# Editing a nanobody against a pyridoxamine 5'-phosphate oxidase N-terminal domain protein

The target is a protein containing a pyridoxamine 5'-phosphate oxidase N-terminal domain. Its binding site combines helix, strand and loop surfaces.

Target sequence: MMTMKMNVEIQDMINENIVHLATTSNDGKPNVVPVGGIRAMSESELLIVDVLFDKTKRNLLENPNVAIAVEVLGKGAPRGYQLKGRATIFTSGEIFEEAEKMVERMAEEMRKRGSGHHPSLTVKSAVHIDVEEIYSTVRQKKEN

Starting nanobody: EVQLVESGGGLVQAGGSLRLSCVASGITSGLANMAWYRQPPGNERDWVATILGDITDYADSVKGRFTVSRDNAKNTLYLQMNSLEPEDTATYYCWDRNRDIWGQGTLVTVSS

Predicted structure:
């Protein structure tokens, strides 16, 4: 069975826009949170920085199934995707260190733009997502 | 192109409140990673507050008095400023980290 892959457009949408992360408990209670600390790490992998997750983390500890929604709703034709996959939580090792680097790069960018030193955000965990399914959530008229 | 326009600045007496707005125009689905900076007259630009998805953070000098928030339906970032002090006098700028763009600024003057 062929694995669904993010093209460059979808990767850019993930990297540039707010996304929503859906998780569920084993008894089927959903939770949805907005996420700003996310990157596409490859055509099939996403990395989310966990600083303040609570219910989301509890869901992920018992149920690894996730969905991500990303949309661009502006003057042009709307675009939207749902990505489904499985999440793994890391609190140490290379994937966790990559999440720490994401936060450090962001803090450095902010310090270059003005003084007043940003406090470092503390990464509690890195949420790595293997993307398994992608589909459009917005009906589009075909272009000629 | 995305453009940012701040508004809501003005003259206010110490102890007062103002709410600044930063409206994004052009094309965007939301303002994911944004910050407020301020530049006091004759001084360098200082960081004020950050919003990263649903995470917010504040400079020590404004913590407890300022609140950053976002309304994605209006593509607008807000800065609610309470208990204003004369040292809050500055031109306030919003900054979109992902796009590295700035608004033109809005002047806040706090009189003693």
């Amino acid at each position: 069975m062929m694995t669904m892959k993010m093209n460059v457009e979808i990767q850019d949408m993930i990297n540039e826009n707010i996304v929503h992360l859906a998780t569920t408990s084993n008894d089927g209670k959903p939770n949805v949170v907005p996420v700003g600390g996310i990157r596409a790490m490859s055509e099939s992998e996403l990395l989310i920085v966990d600083v303040l997750f609570d219910k989301t983390k509890r869901n992920l500890l018992e149920n690894p199934n996730v969905a991500i929604a990303v949309e661009v709703l502006g003057k042009g034709a709307p675009r939207g995707y749902q990505l489904k996959g499985r999440a793994t939580i890391f609190t140490s090792g290379e994937i966790f260190e990559e999440a720490e680097k994401m936060v450090e790069r962001m803090a450095e960018e902010m310090r270059k733009r003005g003084s007043g030193h940003h406090p470092s955000l503390t990464v509690k965990s890195a949420v790595h997502i293997d993307v398994e399914e992608i589909y459009s959530t917005v009906r589009q008229k075909k272009e000629n | 192109e995305v453009q940012l326009v701040e508004s809501g600045g003005g003259l206010v007496q110490a102890g007062g409140s103002l709410r600044l707005s930063c409206v994004a125009s052009g094309i965007t689905s939301g303002l994911a990673n944004m910050a407020w900076y301020r530049q006091p007259p004759g001084n360098e630009r200082d960081w004020v507050a950050t919003i990263l998805g649903d995470i917010t953070d504040y400079a020590d000098s404004v913590k407890g008095r300022f609140t950053v928030s976002r309304d994605n339906a209006k593509n607008t970032l807000y800065l609610q400023m309470n208990s204003l002090e004369p040292e809050d006098t500055a031109t306030y700028y919003c900054w979109d980290r992902n796009r590295d763009i700035w608004g033109q600024g809005t002047l806040v003057t706090v009189s003693s």

All structures and outcomes here come from computation, with nothing measured experimentally. Numbering runs sequentially along each chain, without an antibody scheme. Every edit is in the binder, and each candidate is compared with the running best, initially the starting nanobody.

## p.Ile55Phe, p.Asp57Ala and p.Asp100Asn

In CDR2, Ile55 rests on target Val51 and Leu52, and Asp57 grazes target Pro119 and Leu121. In CDR3, Asp100 forms a salt bridge with target Arg113.

The modelled interface deteriorates sharply, leaving no reliable pose. Neutralizing the salt bridge is one plausible cause, and crowding by phenylalanine is another.

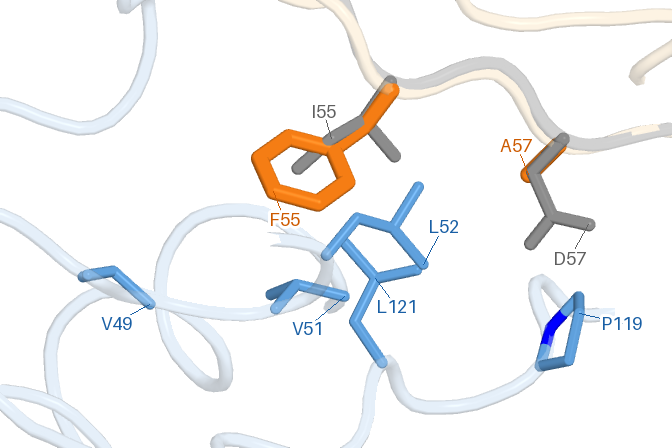
Edits p.Ile55Phe and p.Asp57Ala are overlaid on the earlier pose near target Val51, Leu52 and Leu121, with old side chains gray, new ones orange and target residues blue. Here and below, any dashes link polar atoms that lie close in one sampled model; some don't hold up in repeat predictions, and the text doesn't count them.

## p.Leu52Val and p.Trp95Met

The binder's Leu52, in CDR2, contacts target Met106. Trp95, in CDR3, lies against target Glu109 and Arg113.

With both replaced, the modelled interface deteriorates badly and the binder cannot be placed with confidence. Valine may lack leucine's reach, while methionine offers no broad ring for those long target side chains to lie on.

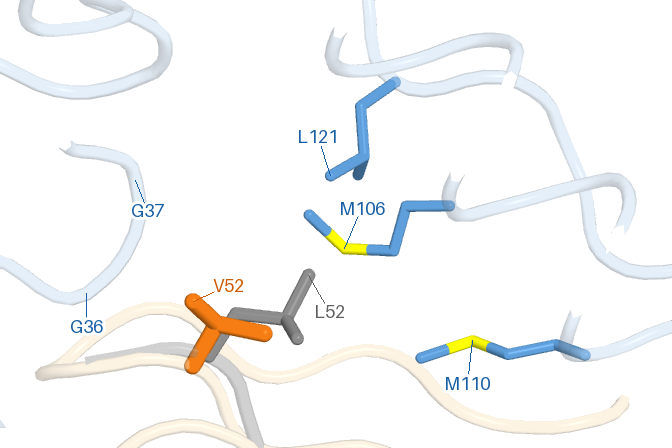
Edit p.Leu52Val is overlaid on the earlier pose near target Met106 and Met110.

## p.Ser29Asn, p.Leu52Ala and p.Arg97Leu

Ser29, in CDR1, hydrogen-bonds to target Asn17. Binder residues Leu52 and Arg97 (CDR3) both touch target Met106, and Arg97 also pairs with target Glu109.

This candidate's modelled interface deteriorates severely, and no dependable pose emerges. Trimming both side chains around Met106 probably costs packing, although the change at 29 could also contribute.

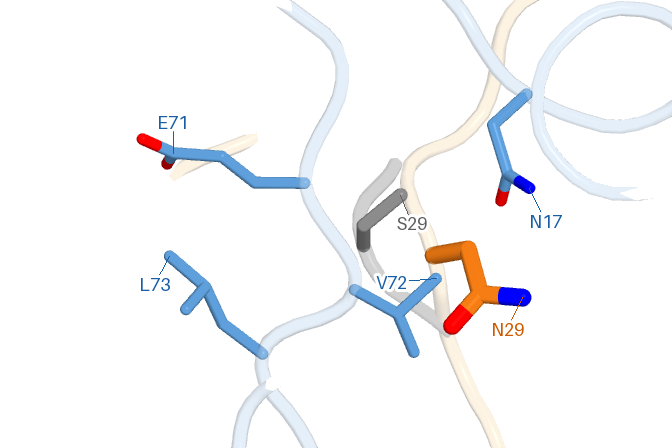
Edit p.Ser29Asn is overlaid on the earlier pose beside target Asn17 and Glu71.

## p.Ala32Gly, p.Asn33Lys and p.Ile55Thr

Within CDR1, Ala32 meets target Ile18 and Asn33 hydrogen-bonds to the backbone of target Gly36. Ile55 covers target Val51 and Leu52.

A large deterioration of the modelled interface follows, with the pose unresolved. Glycine removes a methyl contact, lysine may overshoot the backbone, and threonine brings a hydroxyl to a greasy patch. Any of these could be responsible.

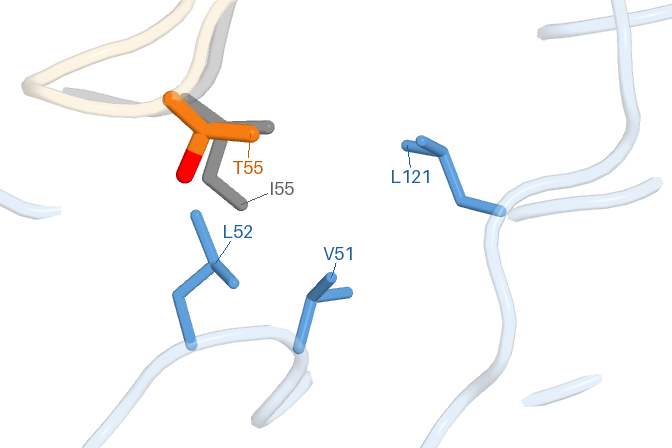
Edit p.Ile55Thr is overlaid on the earlier pose near target Val51, Leu52 and Leu121.

## p.Ala32Tyr and p.Gly53Arg

Ala32 sits against target Ile18, while Gly53, in CDR2, only brushes target Val35 and Gly36.

The modelled interface deteriorates greatly, with no trustworthy placement. Tyrosine may be too big for alanine's space, and arginine may bury a charge that has no partner.

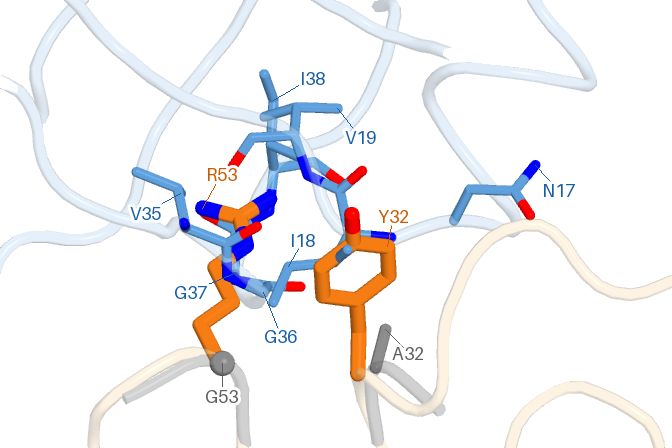
Edits p.Ala32Tyr and p.Gly53Arg are overlaid on the earlier pose near target Ile18, Val35 and Gly36.

## p.Ser29Glu and p.Trp95Gln

This pair replaces the serine bonded to target Asn17 and the tryptophan lying on target Glu109 and Arg113.

The binder's position becomes uncertain as the modelled interface deteriorates steeply. Glutamine lacks the flat aromatic face, and glutamate may be too long to reproduce serine's hydrogen bond.

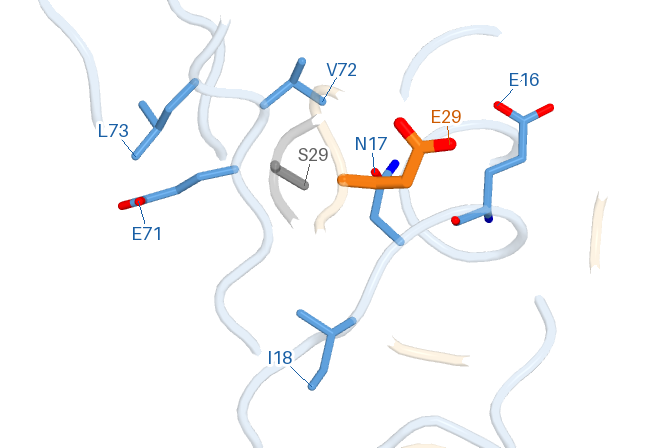
Edit p.Ser29Glu is overlaid on the earlier pose near target Asn17 and Glu71.

## p.Leu52Met and p.Ile55Ala

Both edits fall in CDR2, where position 52 touches target Met106 and Ile55 touches target Val51 and Leu52.

The modelled interface improves, and this candidate becomes the running best. Met52 keeps Met106 and adds target Gly36 and Gly37, Ala55 retains both neighbours, and binder Asp57 settles against target Leu121. Methionine's flexible length probably fills space that shorter side chains miss, though its effect is not isolated.

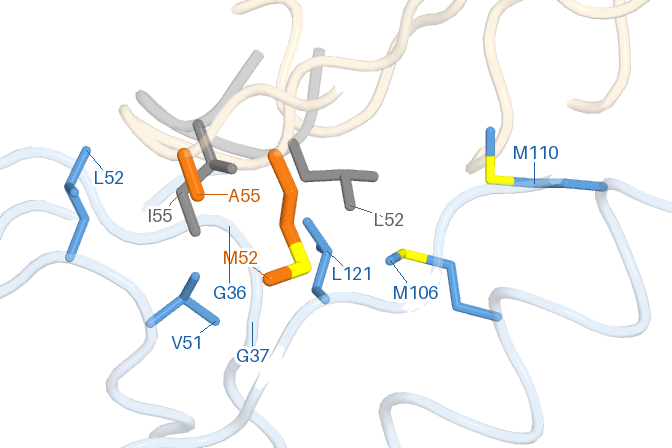
Edits p.Leu52Met and p.Ile55Ala are shown with target Gly36, Gly37, Val51, Leu52 and Met106.

## p.Asp57Tyr and p.Arg97Asn

Asp57 now leans on target Pro119 and Leu121. Arg97 still contacts target Met106 and forms its salt bridge with target Glu109.

Here the modelled interface deteriorates heavily, and no convincing pose remains. Asparagine may be too short to cover the helix bearing Met106 and Glu109. Tyrosine's share of the loss is unknown.

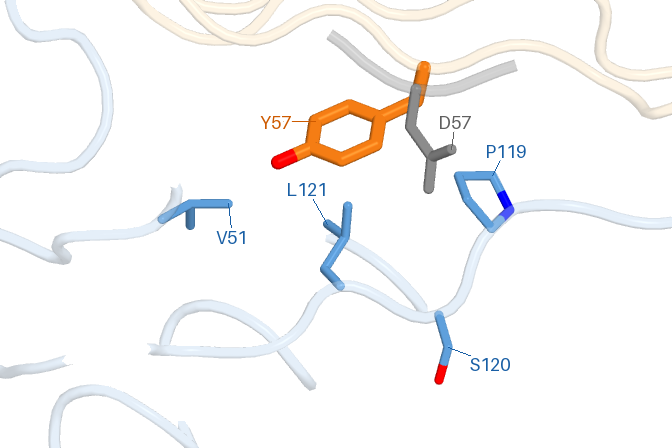
Edit p.Asp57Tyr is shown near target Pro119, Ser120 and Leu121.

## p.Ser29Ile and p.Thr50Asn

Ser29 sits snugly against target Asn17 and hydrogen-bonds to it. Thr50, in CDR2, touches target Met110.

The result is a major deterioration of the modelled interface, without a credible pose. Isoleucine's side chain cannot hydrogen-bond, and asparagine is probably a poorer neighbour for methionine than methyl-bearing threonine.

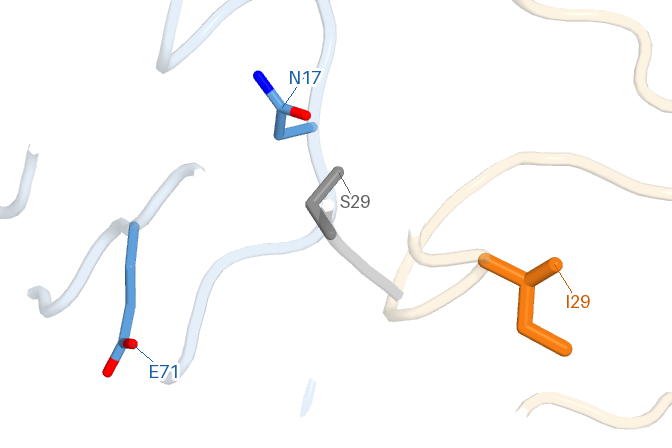
Edit p.Ser29Ile is overlaid on the earlier pose beside target Asn17 and Glu71.

## p.Gly53Leu, p.Ala55Ile and p.Arg97Tyr

Gly53 skims target Pro34, Val35 and Gly36, and Ala55 meets target Val51 and Leu52. Arg97 spans target Met106 and Glu109.

Together the edits improve the modelled interface, and all three carry forward. Leu53 reaches target Val49, Val51, Met106 and Leu121, while the restored Ile55 adds Leu121. Tyr97 lies on Met106 and Glu109 without a salt bridge.

Burying more nonpolar surface seems to outweigh the losses, which include binder Asp46's hydrogen bond to target Ser115. Binder Met52 also trades the target glycines for Met110.

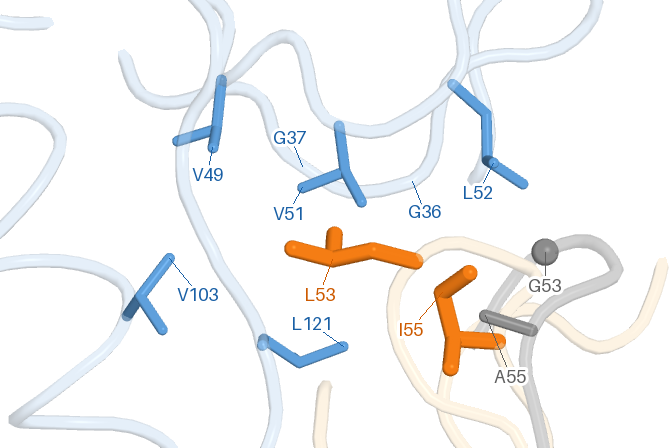
Edits p.Gly53Leu and p.Ala55Ile appear near target Val49, Val51 and Leu121, with the old binder overlaid on the new pose.

## p.Asn33Ser and p.Trp95Arg

Asn33 bonds to target Gly36's backbone and touches target Met106. Trp95 covers target Glu109, Met110 and Arg113.

The modelled interface deteriorates drastically, and the pose is no longer well defined. Serine may fall short of the backbone, while arginine would put a positive charge beside Arg113.

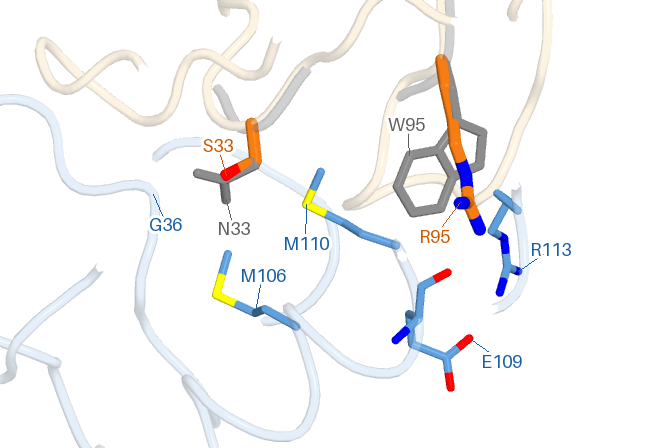
Edits p.Asn33Ser and p.Trp95Arg are overlaid on the earlier pose near target Gly36, Glu109 and Arg113.

## p.Leu53Gln, p.Ile55Leu and p.Asn98Leu

Leu53 and Ile55 share the nonpolar patch around target Val51 and Leu121. Asn98, in CDR3, rests on target Glu16.

No reliable pose survives, and the modelled interface deteriorates sharply. A polar amide in that patch is a likely liability, but either new leucine could also fit poorly.

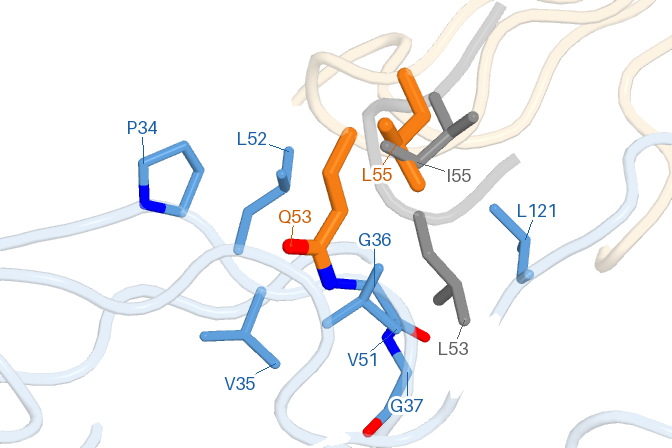
Edits p.Leu53Gln and p.Ile55Leu are shown near target Val51, Leu52 and Leu121.

## p.Ser29Lys, p.Tyr97Glu and p.Asn98Ala

Ser29 bonds to target Asn17, Tyr97 covers target Met106 and Glu109, and Asn98 touches target Glu16.

The modelled interface deteriorates, though a pose remains. Lys29 leaves Asn17 for target Ile18, Glu97 only grazes Met106, and Ala98 keeps Glu16. Binder Asn33 also loses its hold on target Gly36 and Met106. Lost hydrogen bonds and repulsion between Glu97 and Glu109 are both plausible causes.

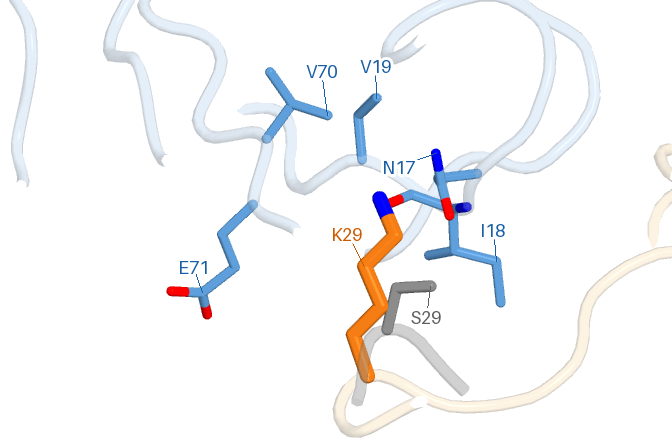
Edit p.Ser29Lys is shown with target Asn17, Ile18 and Glu71.

## p.Gly30Ser, p.Ala32Ser and p.Asp100Thr

In CDR1, Gly30 lightly touches target Ile18 and Ala32 sits against it. Asp100 pairs with target Arg113.

For this candidate the modelled interface deteriorates severely, leaving the placement unclear. The serines add polarity beside an isoleucine, and threonine cannot form the salt bridge, so there is more than one suspect.

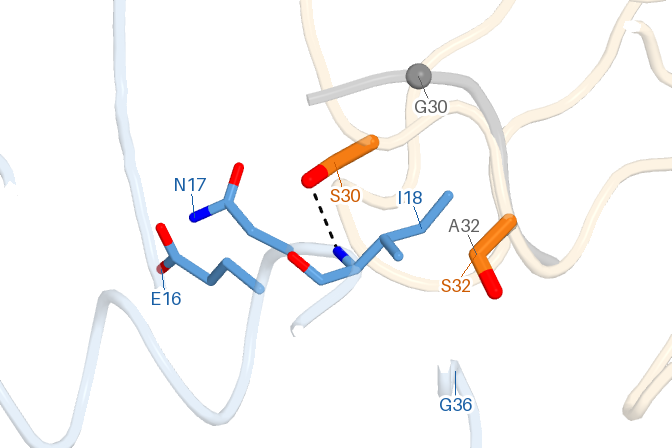
Edits p.Gly30Ser and p.Ala32Ser are shown near target Asn17, Ile18 and Gly36.

## p.Gly30Val and p.Trp95Asn

Gly30 makes marginal contact with target Ile18, whereas Trp95 spreads across target Glu109, Met110 and Arg113.

The modelled interface deteriorates despite several new contacts. Val30 meets Ile18, Asn95 hydrogen-bonds to Arg113, and binder Tyr97 picks up Met110 and Arg113, while binder Asn33 loses target Met106. The gains probably fail to replace tryptophan's broad surface, though valine might also strain CDR1.

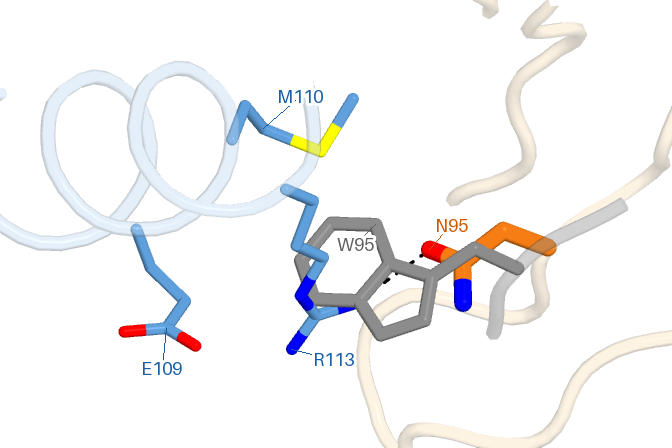
Edit p.Trp95Asn is shown with target Glu109, Met110 and Arg113.

## p.Asp54Phe and p.Asp57Phe

Both aspartates are in CDR2. Asp54 just reaches target Leu52, and Asp57 hydrogen-bonds to target Ser120.

The modelled interface improves, making this the running best. Phe54 lies on target Pro34 and Val35, and Phe57 on target His118, Pro119 and Leu121. Binder Thr28 gains a backbone hydrogen bond to target Leu73, and binder Thr50 bonds to His118, although the contacts with target Val51 fade.

Rings probably suit these largely nonpolar surfaces better than carboxylates. The earlier Tyr57 candidate also changed position 97, so it does not show that a ring at 57 is unwelcome.

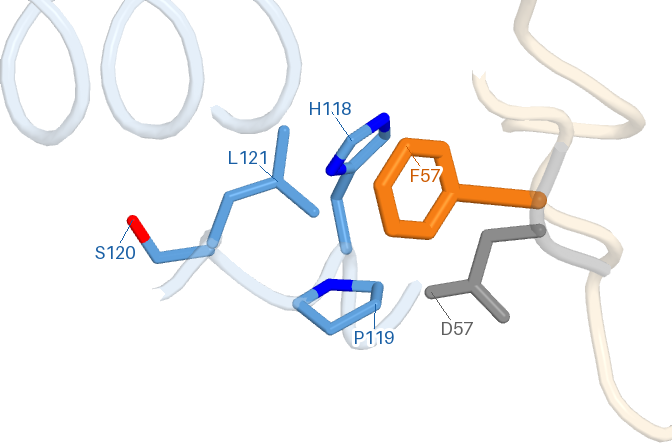
Edit p.Asp57Phe is shown with target His118, Pro119, Ser120 and Leu121.

## The design as a whole

The overall best carries p.Leu52Met, p.Gly53Leu, p.Asp54Phe, p.Asp57Phe and p.Arg97Tyr. Its modelled interface is confidently predicted and improves greatly on the starting one.

Final sequence: EVQLVESGGGLVQAGGSLRLSCVASGITSGLANMAWYRQPPGNERDWVATIMLFITFYADSVKGRFTVSRDNAKNTLYLQMNSLEPEDTATYYCWDYNRDIWGQGTLVTVSS

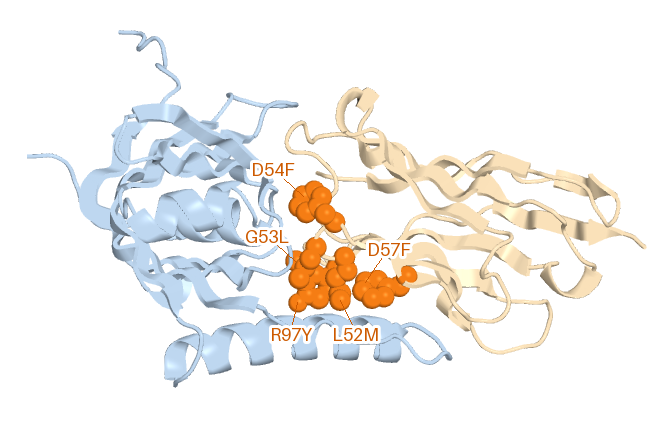
The whole complex is shown with the target pale blue, the binder pale orange and side chains that differ from the start as orange spheres.

## What this target wants from a binder

The predictions favor a hydrophobic CDR2: Met52 and Leu53 against target Met106 and Leu121, Phe54 on target Pro34 and Val35, Ile55 on target Leu52 and Leu121, and Phe57 along the target's His118 to Leu121 loop.

In CDR3, they favor aromatic Trp95 and Tyr97 over the target helix from Met106 to Arg113, with acidic Asp100 paired to Arg113. CDR1 seems to need a small hydrogen-bonding Ser29 for target Asn17, compact Ala32 for target Ile18, and Asn33's amide for the target Gly36 backbone. Framework residues Tyr37, Arg45 and Trp47, never edited, hydrogen-bond to the target backbone between Met110 and Ser115.

The predictions argue against shortening position 52, putting polar side chains at 53 or 55, placing an acid at 97, or replacing Trp95 or Asp100. Because every candidate combines edits, these preferences remain inferences for any single position.